Minibinder edits against a Streptomyces RNA 2',3'-cyclic phosphodiesterase

Target, RNA 2',3'-cyclic phosphodiesterase from Streptomyces: MRLFAAVLPPEPVLDELTTAVRELHHLPGAGRLRWTDPGGWHLVLAFFGDVPPERVPELRERLGRVAGRHDRHQLSLTGGGRFAQRVLWAGVAGQVGALRGLAAASTAAGRHSGIALDDHRPYHPHLTIARGRDRVDLTPYASALTDVAGTPWTVTGFTLLRSHLPAEGLPGQRPRYEPLASYPLRQATPNGPAGKG

Starting binder, the first template: ESLEDLFNEFFDEFDGDESDQLLYQMLEALKEAEKKAPSAQEELQRFLKALLDQAAQGRISPKEVFNLFRDAVDALINQ

In silico complex, binder last:
Amino acid sequence: MRLFAAVLPPEPVLDELTTAVRELHHLPGAGRLRWTDPGGWHLVLAFFGDVPPERVPELRERLGRVAGRHDRHQLSLTGGGRFAQRVLWAGVAGQVGALRGLAAASTAAGRHSGIALDDHRPYHPHLTIARGRDRVDLTPYASALTDVAGTPWTVTGFTLLRSHLPAEGLPGQRPRYEPLASYPLRQATPNGPAGKG
Amino acid sequence: ESLEDLFNEFFDEFDGDESDQLLYQMLEALKEAEKKAPSAQEELQRFLKALLDQAAQGRISPKEVFNLFRDAVDALINQ
Repeated sequence: MRLFAAVLPPEPVLDELTTAVRELHHLPGAGRLRWTDPGGWHLVLAFFGDVPPERVPELRERLGRVAGRHDRHQLSLTGGGRFAQRVLWAGVAGQVGALRGLAAASTAAGRHSGIALDDHRPYHPHLTIARGRDRVDLTPYASALTDVAGTPWTVTGFTLLRSHLPAEGLPGQRPRYEPLASYPLRQATPNGPAGKG
Repeated sequence: ESLEDLFNEFFDEFDGDESDQLLYQMLEALKEAEKKAPSAQEELQRFLKALLDQAAQGRISPKEVFNLFRDAVDALINQ
């Protein structure tokens, strides 16, 4: 099973992003990009790859323990950028330290479930909105995202998803994402991140 | 040709959610190499071209290109 853990922004936040992305479609070359379907917008915490079905129960159990040890936190979609000329993304602001901690713990849960993962590498919070092709320059698109400032939301949990890749030879097909489990985060304590700052 | 330009040439072979963090990690490693070992840029370019040539021959995967090059950059920075 092709699995990953992600934070799914709430519908009002996705609606704001939809409006911002529509403006990008007016830029030259937009038709040559591979735009992510809004139904597939997510903040990846960890990508587990192809997980044997017999390992999934342990992975789910470990992710449940991760959720029980991490607090709810506030994020917003803010700005954007690119990774080389291949990935166009919306940026993330707010309590990003909490998000990084959750991502690192999710990756470690995968590794402890017997998945080959490298959890000693840096993590960049991002929401992919398009992928480059045909040598399209993403710089104007990334520059247009600079002023995006989305409504803050509270991350109350994360989701384990199965990715269903599109069938080969069916043009215009997109990955389908199936939720397998949802993990509520712990209510923040009164002495949470603000008290340590 | 910059290291970023070399990666842009290779990307037609590697695409998807899995690649995003690997690509980010590579770009961060390159930034650190420019800061900590600026004299190593020509060596890194030669190594990347060798990895891309092996990938073009089908001897290594695109994911292996990312992992091997990132590890080489880290090794140079930490020496």

Every structure and every effect on binding reported here comes from computation, not experiment.

Mutant 1. Summary for Y24G: a predicted setback. In the template, binder Y24 on helix 2 lies against target F83, P122, Y123 and H124. With glycine there, the binder cannot be placed reliably on the target, which suggests that the ring anchors helix 2 in this largely aromatic patch. The template stays.

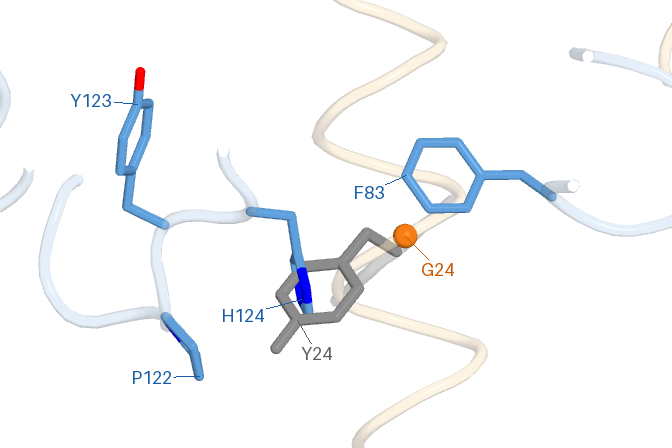
Y24G beside target F83, P122, Y123 and H124, with the old side chain in gray, the new residue in orange and target residues in blue. These views use one predicted model apiece and draw its polar contacts as dashes; the text goes by what most predictions agree on, which may be fewer bonds.

Mutant 2. The likely effect of R70I is that predicted binding gets much stronger. Binder R70 on helix 4 holds its positive charge close to target R121. Isoleucine keeps the contact without the charge, so relief of repulsion probably explains the gain, which comes even though binder D15 loses its salt bridges to target R34 and R131. This mutant becomes the template.

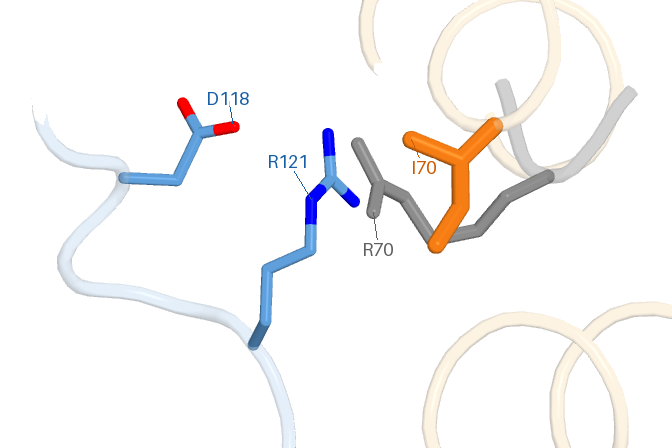
R70I with target D118 and R121.

Mutant 3. The computed affinity conferred by F11S trails that of the template. Binder F11 on helix 1 rests against target R86, which the small serine hardly reaches. Binder N8 also loses its backbone hydrogen bond to that arginine. Binder E4 gains a salt bridge to target R82 and contact with target A84, apparently too little to compensate. The edit is dropped.

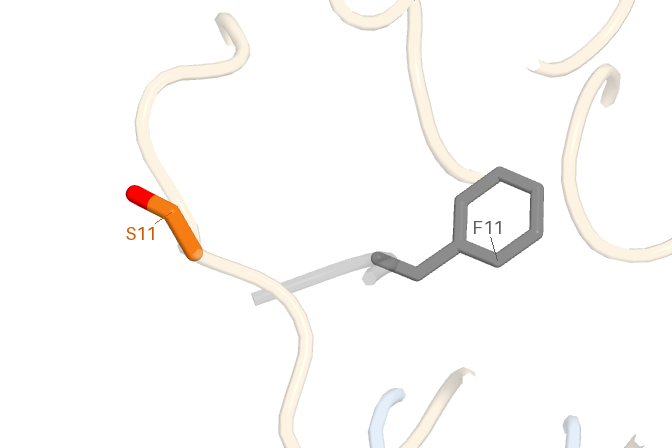
F11S, with the old binder overlaid on the new pose.

Mutant 4. Owing to G16A/E18D/Q21M/N67R, the modelled complex weakens. In the binder's loop, A16 lacks glycine's backbone hydrogen bond to target R131. On helix 2, M21 still meets target Y123 but loses glutamine's contact with target H126 and its hydrogen bond to the target H124 backbone. Binder D20 also stops hydrogen bonding to target H126. Binder D18 preserves the contacts with target R2 and F47, and position 67 remains peripheral. The lost hydrogen bonds may be responsible, but no edit is isolated and none is kept.

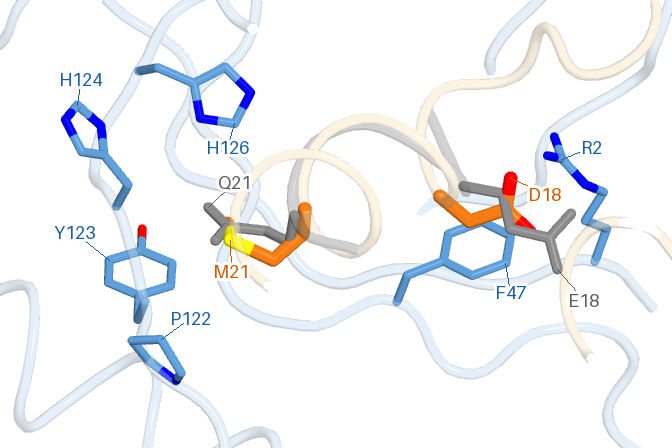
Q21M and E18D among target R2, F47, Y123, H124 and H126.

Mutant 5. Against the target, D17L makes for a worse predicted binder. Binder D17, early in helix 2, hydrogen bonds to target H42 and Y177. Leucine trades these bonds for nonpolar contact with target F4, F47 and Y177. Despite the surrounding rings, the site seems to prefer a side chain that can hydrogen bond. The template is unchanged.

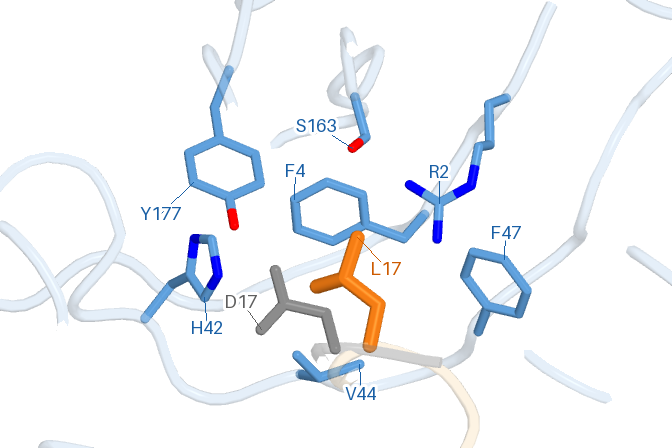
D17L among target F4, H42, F47 and Y177.

Mutant 6. Summary for N8V/D20L/L27Q: a large predicted setback. No dependable pose emerges, leaving only the old contacts to interpret. Binder D20 on helix 2 hydrogen bonds to target H126 and T128 and pairs with target R131, none of which a leucine side chain can do. L27Q makes a contact with target F83 polar, and N8V alters a residue whose backbone bonds to target R86. Any of the three may contribute, and all are discarded.

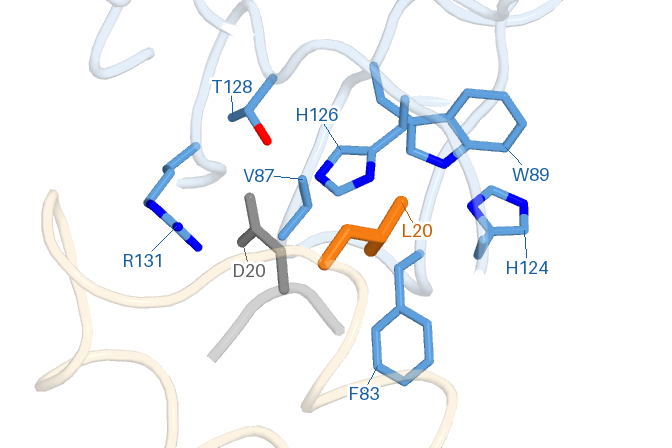
D20L with target F83, V87, H126, T128 and R131.

Mutant 7. The likely effect of D12E/D15E/E18D/D71E is that modelled binding gets weaker. Each edit keeps the charge and changes the reach. Binder D18 and E71 lose the salt bridges to target R2 and R121, respectively, while binder E15 gains one to target R34. Binder E12 still pairs with target R86 and bonds to the backbone of target D134, but approaches that residue's negative charge. Side-chain length appears to matter alongside charge. The template stays.

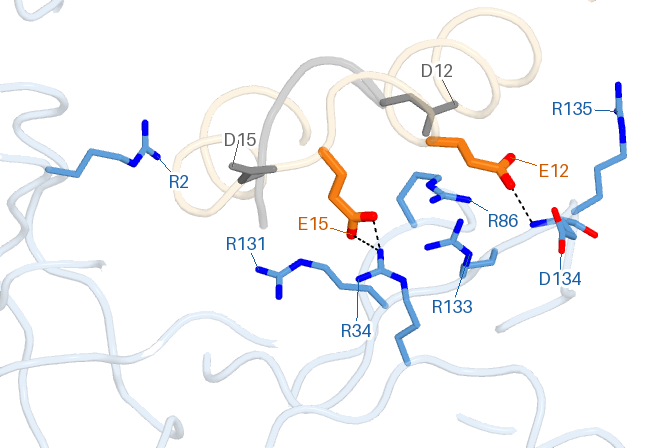
D15E and D12E near target R34, R86, R131, R133 and D134.

Mutant 8. The expected affinity conferred by Y24I/N67I/I70L falls far below that of the template. Binder I24 reaches target F83 and H124 but no longer P122 or Y123. On helix 4, L70 only grazes target R121, and I67 has no lasting contact. The binder shifts, separating its L23 from target R86 and its Q25 from target P122. Loss of the broad ring is a plausible cause, as in mutant 1, though the helix 4 edits may share the blame. Nothing carries forward.

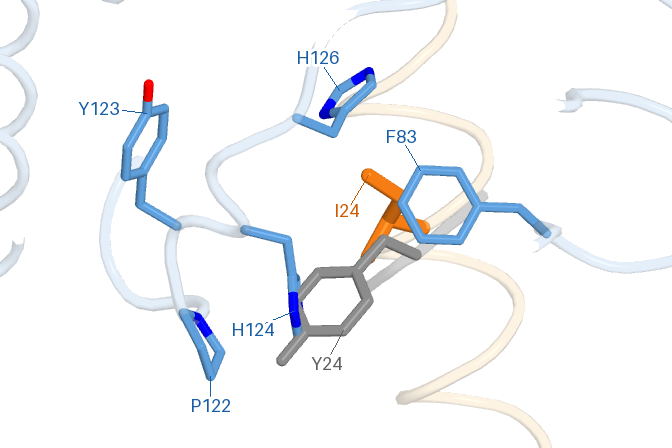
Y24I beside target F83, P122, Y123 and H124.

Mutant 9. Owing to E13N/G16D/D17S/K35E, the complex is predicted to weaken. Binder D16 retains the backbone bond to target R131 and adds a salt bridge to target R2, while binder D15 pairs with target R34 and R131 again. On the other hand, binder S17 holds target H42 but not Y177, and binder D20 loses its bond to target H126. Binder positions 13 and 35 stay off the interface. These mixed changes do not clearly explain the result. The edits are dropped.

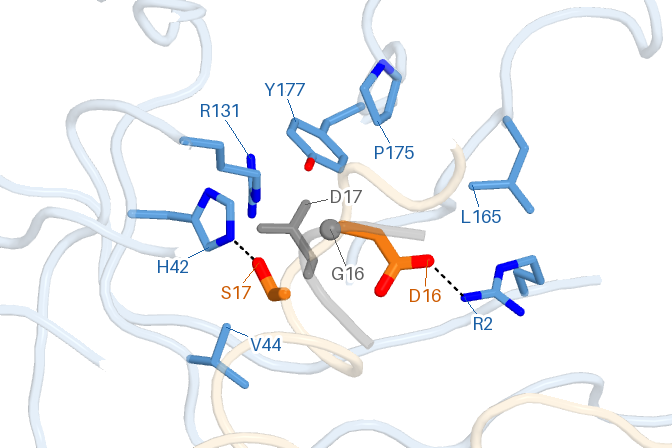
D17S and G16D with target R2, H42, R131, L165 and Y177.

Mutant 10. Against the target, E4D makes for an essentially unchanged binder in the prediction. Neither acid at this helix 1 position holds a stable target contact, so the shortening presumably has little to disturb. The template keeps E4.

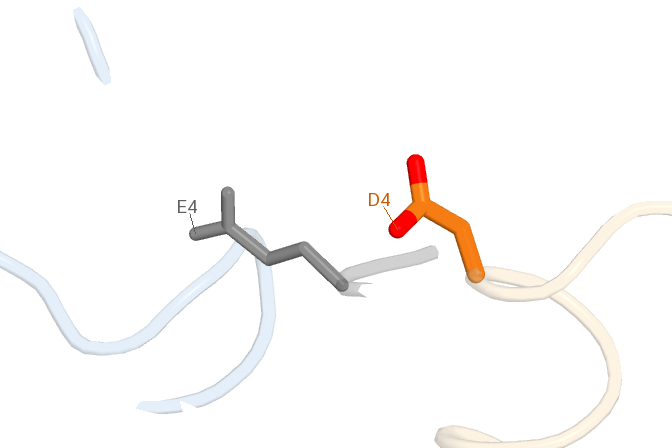
E4D, with the old binder superimposed on the new pose.

Mutant 11. Summary for G16S/E28H/A55H: a predicted improvement. Binder S16 preserves the loop's backbone hydrogen bond to target R131 and now also nestles against that residue. On helix 2, H28 reaches target P122, where glutamate had no consistent partner. Position 55 on helix 3 remains out of contact. The added packing at either site could account for the gain. All three edits enter the template.

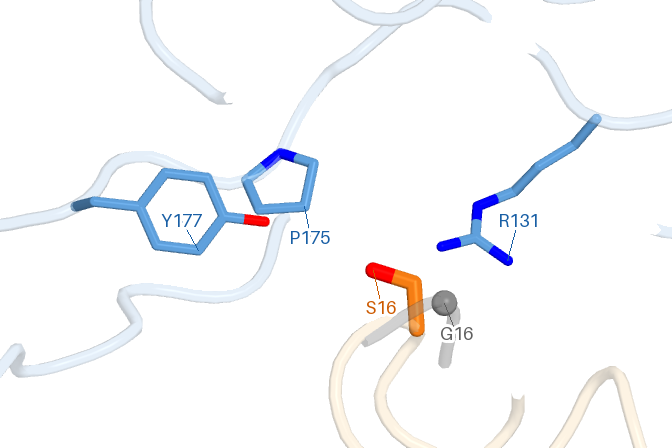
G16S near target R131, P175 and Y177.

Mutant 12. The likely effect of D12K/D15S/D17S is that computed binding gets much weaker. Binder K12 cannot form aspartate's salt bridge to target R86. Binder S15 gives up a salt bridge to target R2 and contact with target F47 and L165, while binder S17 retains only the bond to target H42. Binder N8 also loses its backbone bond to target R86. Removing three acids together probably costs too much attraction to this arginine-rich surface. The template stays.

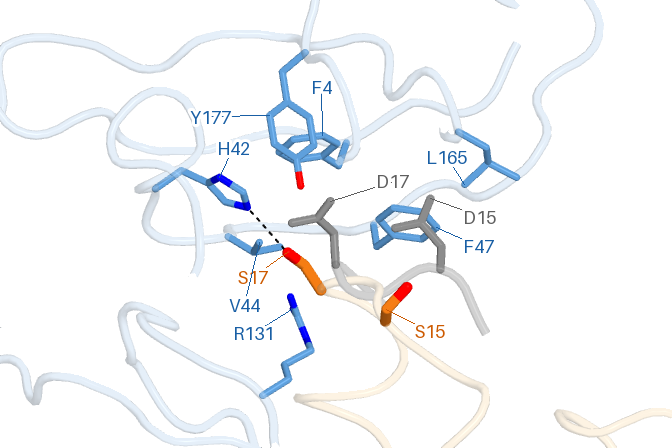
D17S and D15S among target H42, F47, R131, L165 and Y177.

Mutant 13. The predicted affinity conferred by F7L/D12K/D17S/Q21M exceeds that of the template. Binder M21 gives up the hydrogen bond to the target H124 backbone and fits its flexible, nonpolar chain among target F47, Y123 and H126. Binder K12 leans on target R86 without a salt bridge, binder S17 keeps target H42 and F47 but loses Y177, and binder position 7 stays off the interface. Unlike in mutant 12, binder D15 is present, switching from target R2 to R34 and R131, which may make D12K and D17S tolerable. Q21M also appears in the unsuccessful mutant 4, so context seems to matter and no edit earns sole credit. This is the new template.

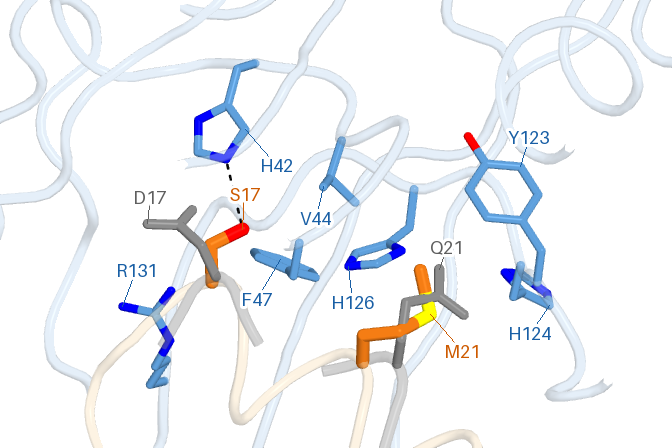
D17S and Q21M with target H42, F47, Y123, H124 and H126.

Mutant 14. Owing to F11E/S16A/E18D/H28W, the modelled complex weakens sharply. Binder E11 gains salt bridges to target R86 and R131, binder D18 adds a hydrogen bond to target S163, and binder W28 stays on target P122. However, the pose moves, and binder E4, N8 and K12 lose interactions with target A84, Q85 and R86, respectively. As in mutant 4, binder A16 lacks the backbone bond to target R131. The new polar contacts may come at the expense of overall fit. None of the edits is kept.

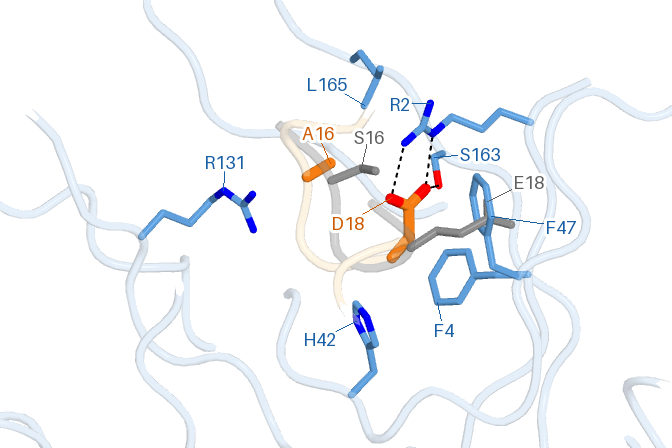
E18D and S16A near target R2, F47, R131 and S163, with the old binder overlaid on the new pose.

Mutant 15. Against the target, Q25A is expected to make for a worse binder. Binder Q25 on helix 2 lies along target R121 and P122 and hydrogen bonds to the proline's backbone. Alanine touches only the proline, and binder S17 and M21 slip away from target F47. The glutamine probably helps seat the helix. The template keeps Q25.

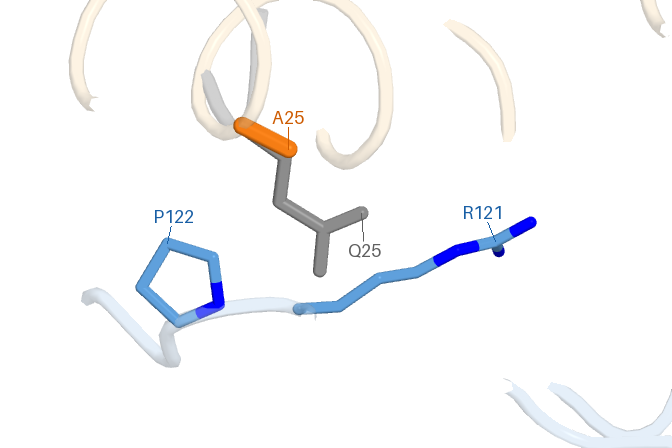
Q25A beside target R121 and P122.

The best design is mutant 13, which carries F7L/D12K/G16S/D17S/Q21M/E28H/A55H/R70I. It has a confidently modelled interface and is predicted to bind far better than the start.

Final sequence: ESLEDLLNEFFKEFDSSESDMLLYQMLHALKEAEKKAPSAQEELQRFLKALLDQHAQGRISPKEVFNLFIDAVDALINQ

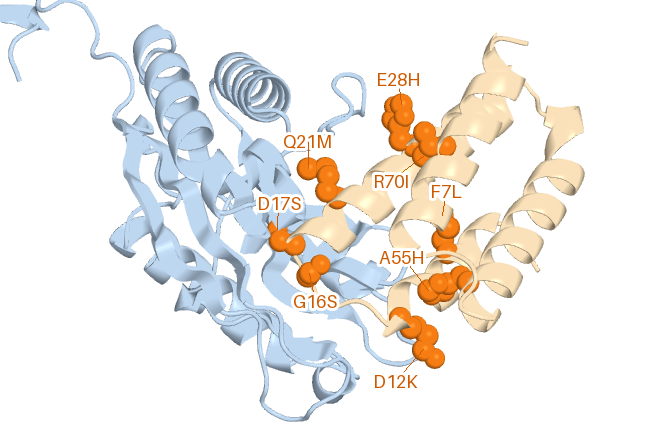
The whole final complex, with the target in pale blue, the binder in pale orange and side chains that differ from the start as orange spheres.

The predictions favor an interface carried by binder helix 2 and the loop before it. On the helix, they favor an aromatic Y24 against target F83, P122 and H124, a Q25 that bonds to the target P122 backbone, and a small hydrogen-bonding residue at 17 facing target H42. On helix 4, isoleucine at 70 in place of an arginine beside target R121 gives the clearest single gain.

Grouped edits lend less certain support to binder acids at 15, 18 and 20, facing target R34, R2 and R131, respectively, with glutamate preferred at 18. The same caution applies to binder S16, with its backbone bond to target R131, and to packing by binder M21, L27 and H28.

The predictions disfavor shrinking binder Y24 or Q25, serine at 11, leucine at 17 and arginine at 70. Combinations that put alanine at binder position 16, replace D20 with leucine, or strip the acids from 12, 15 and 17 together also fare poorly.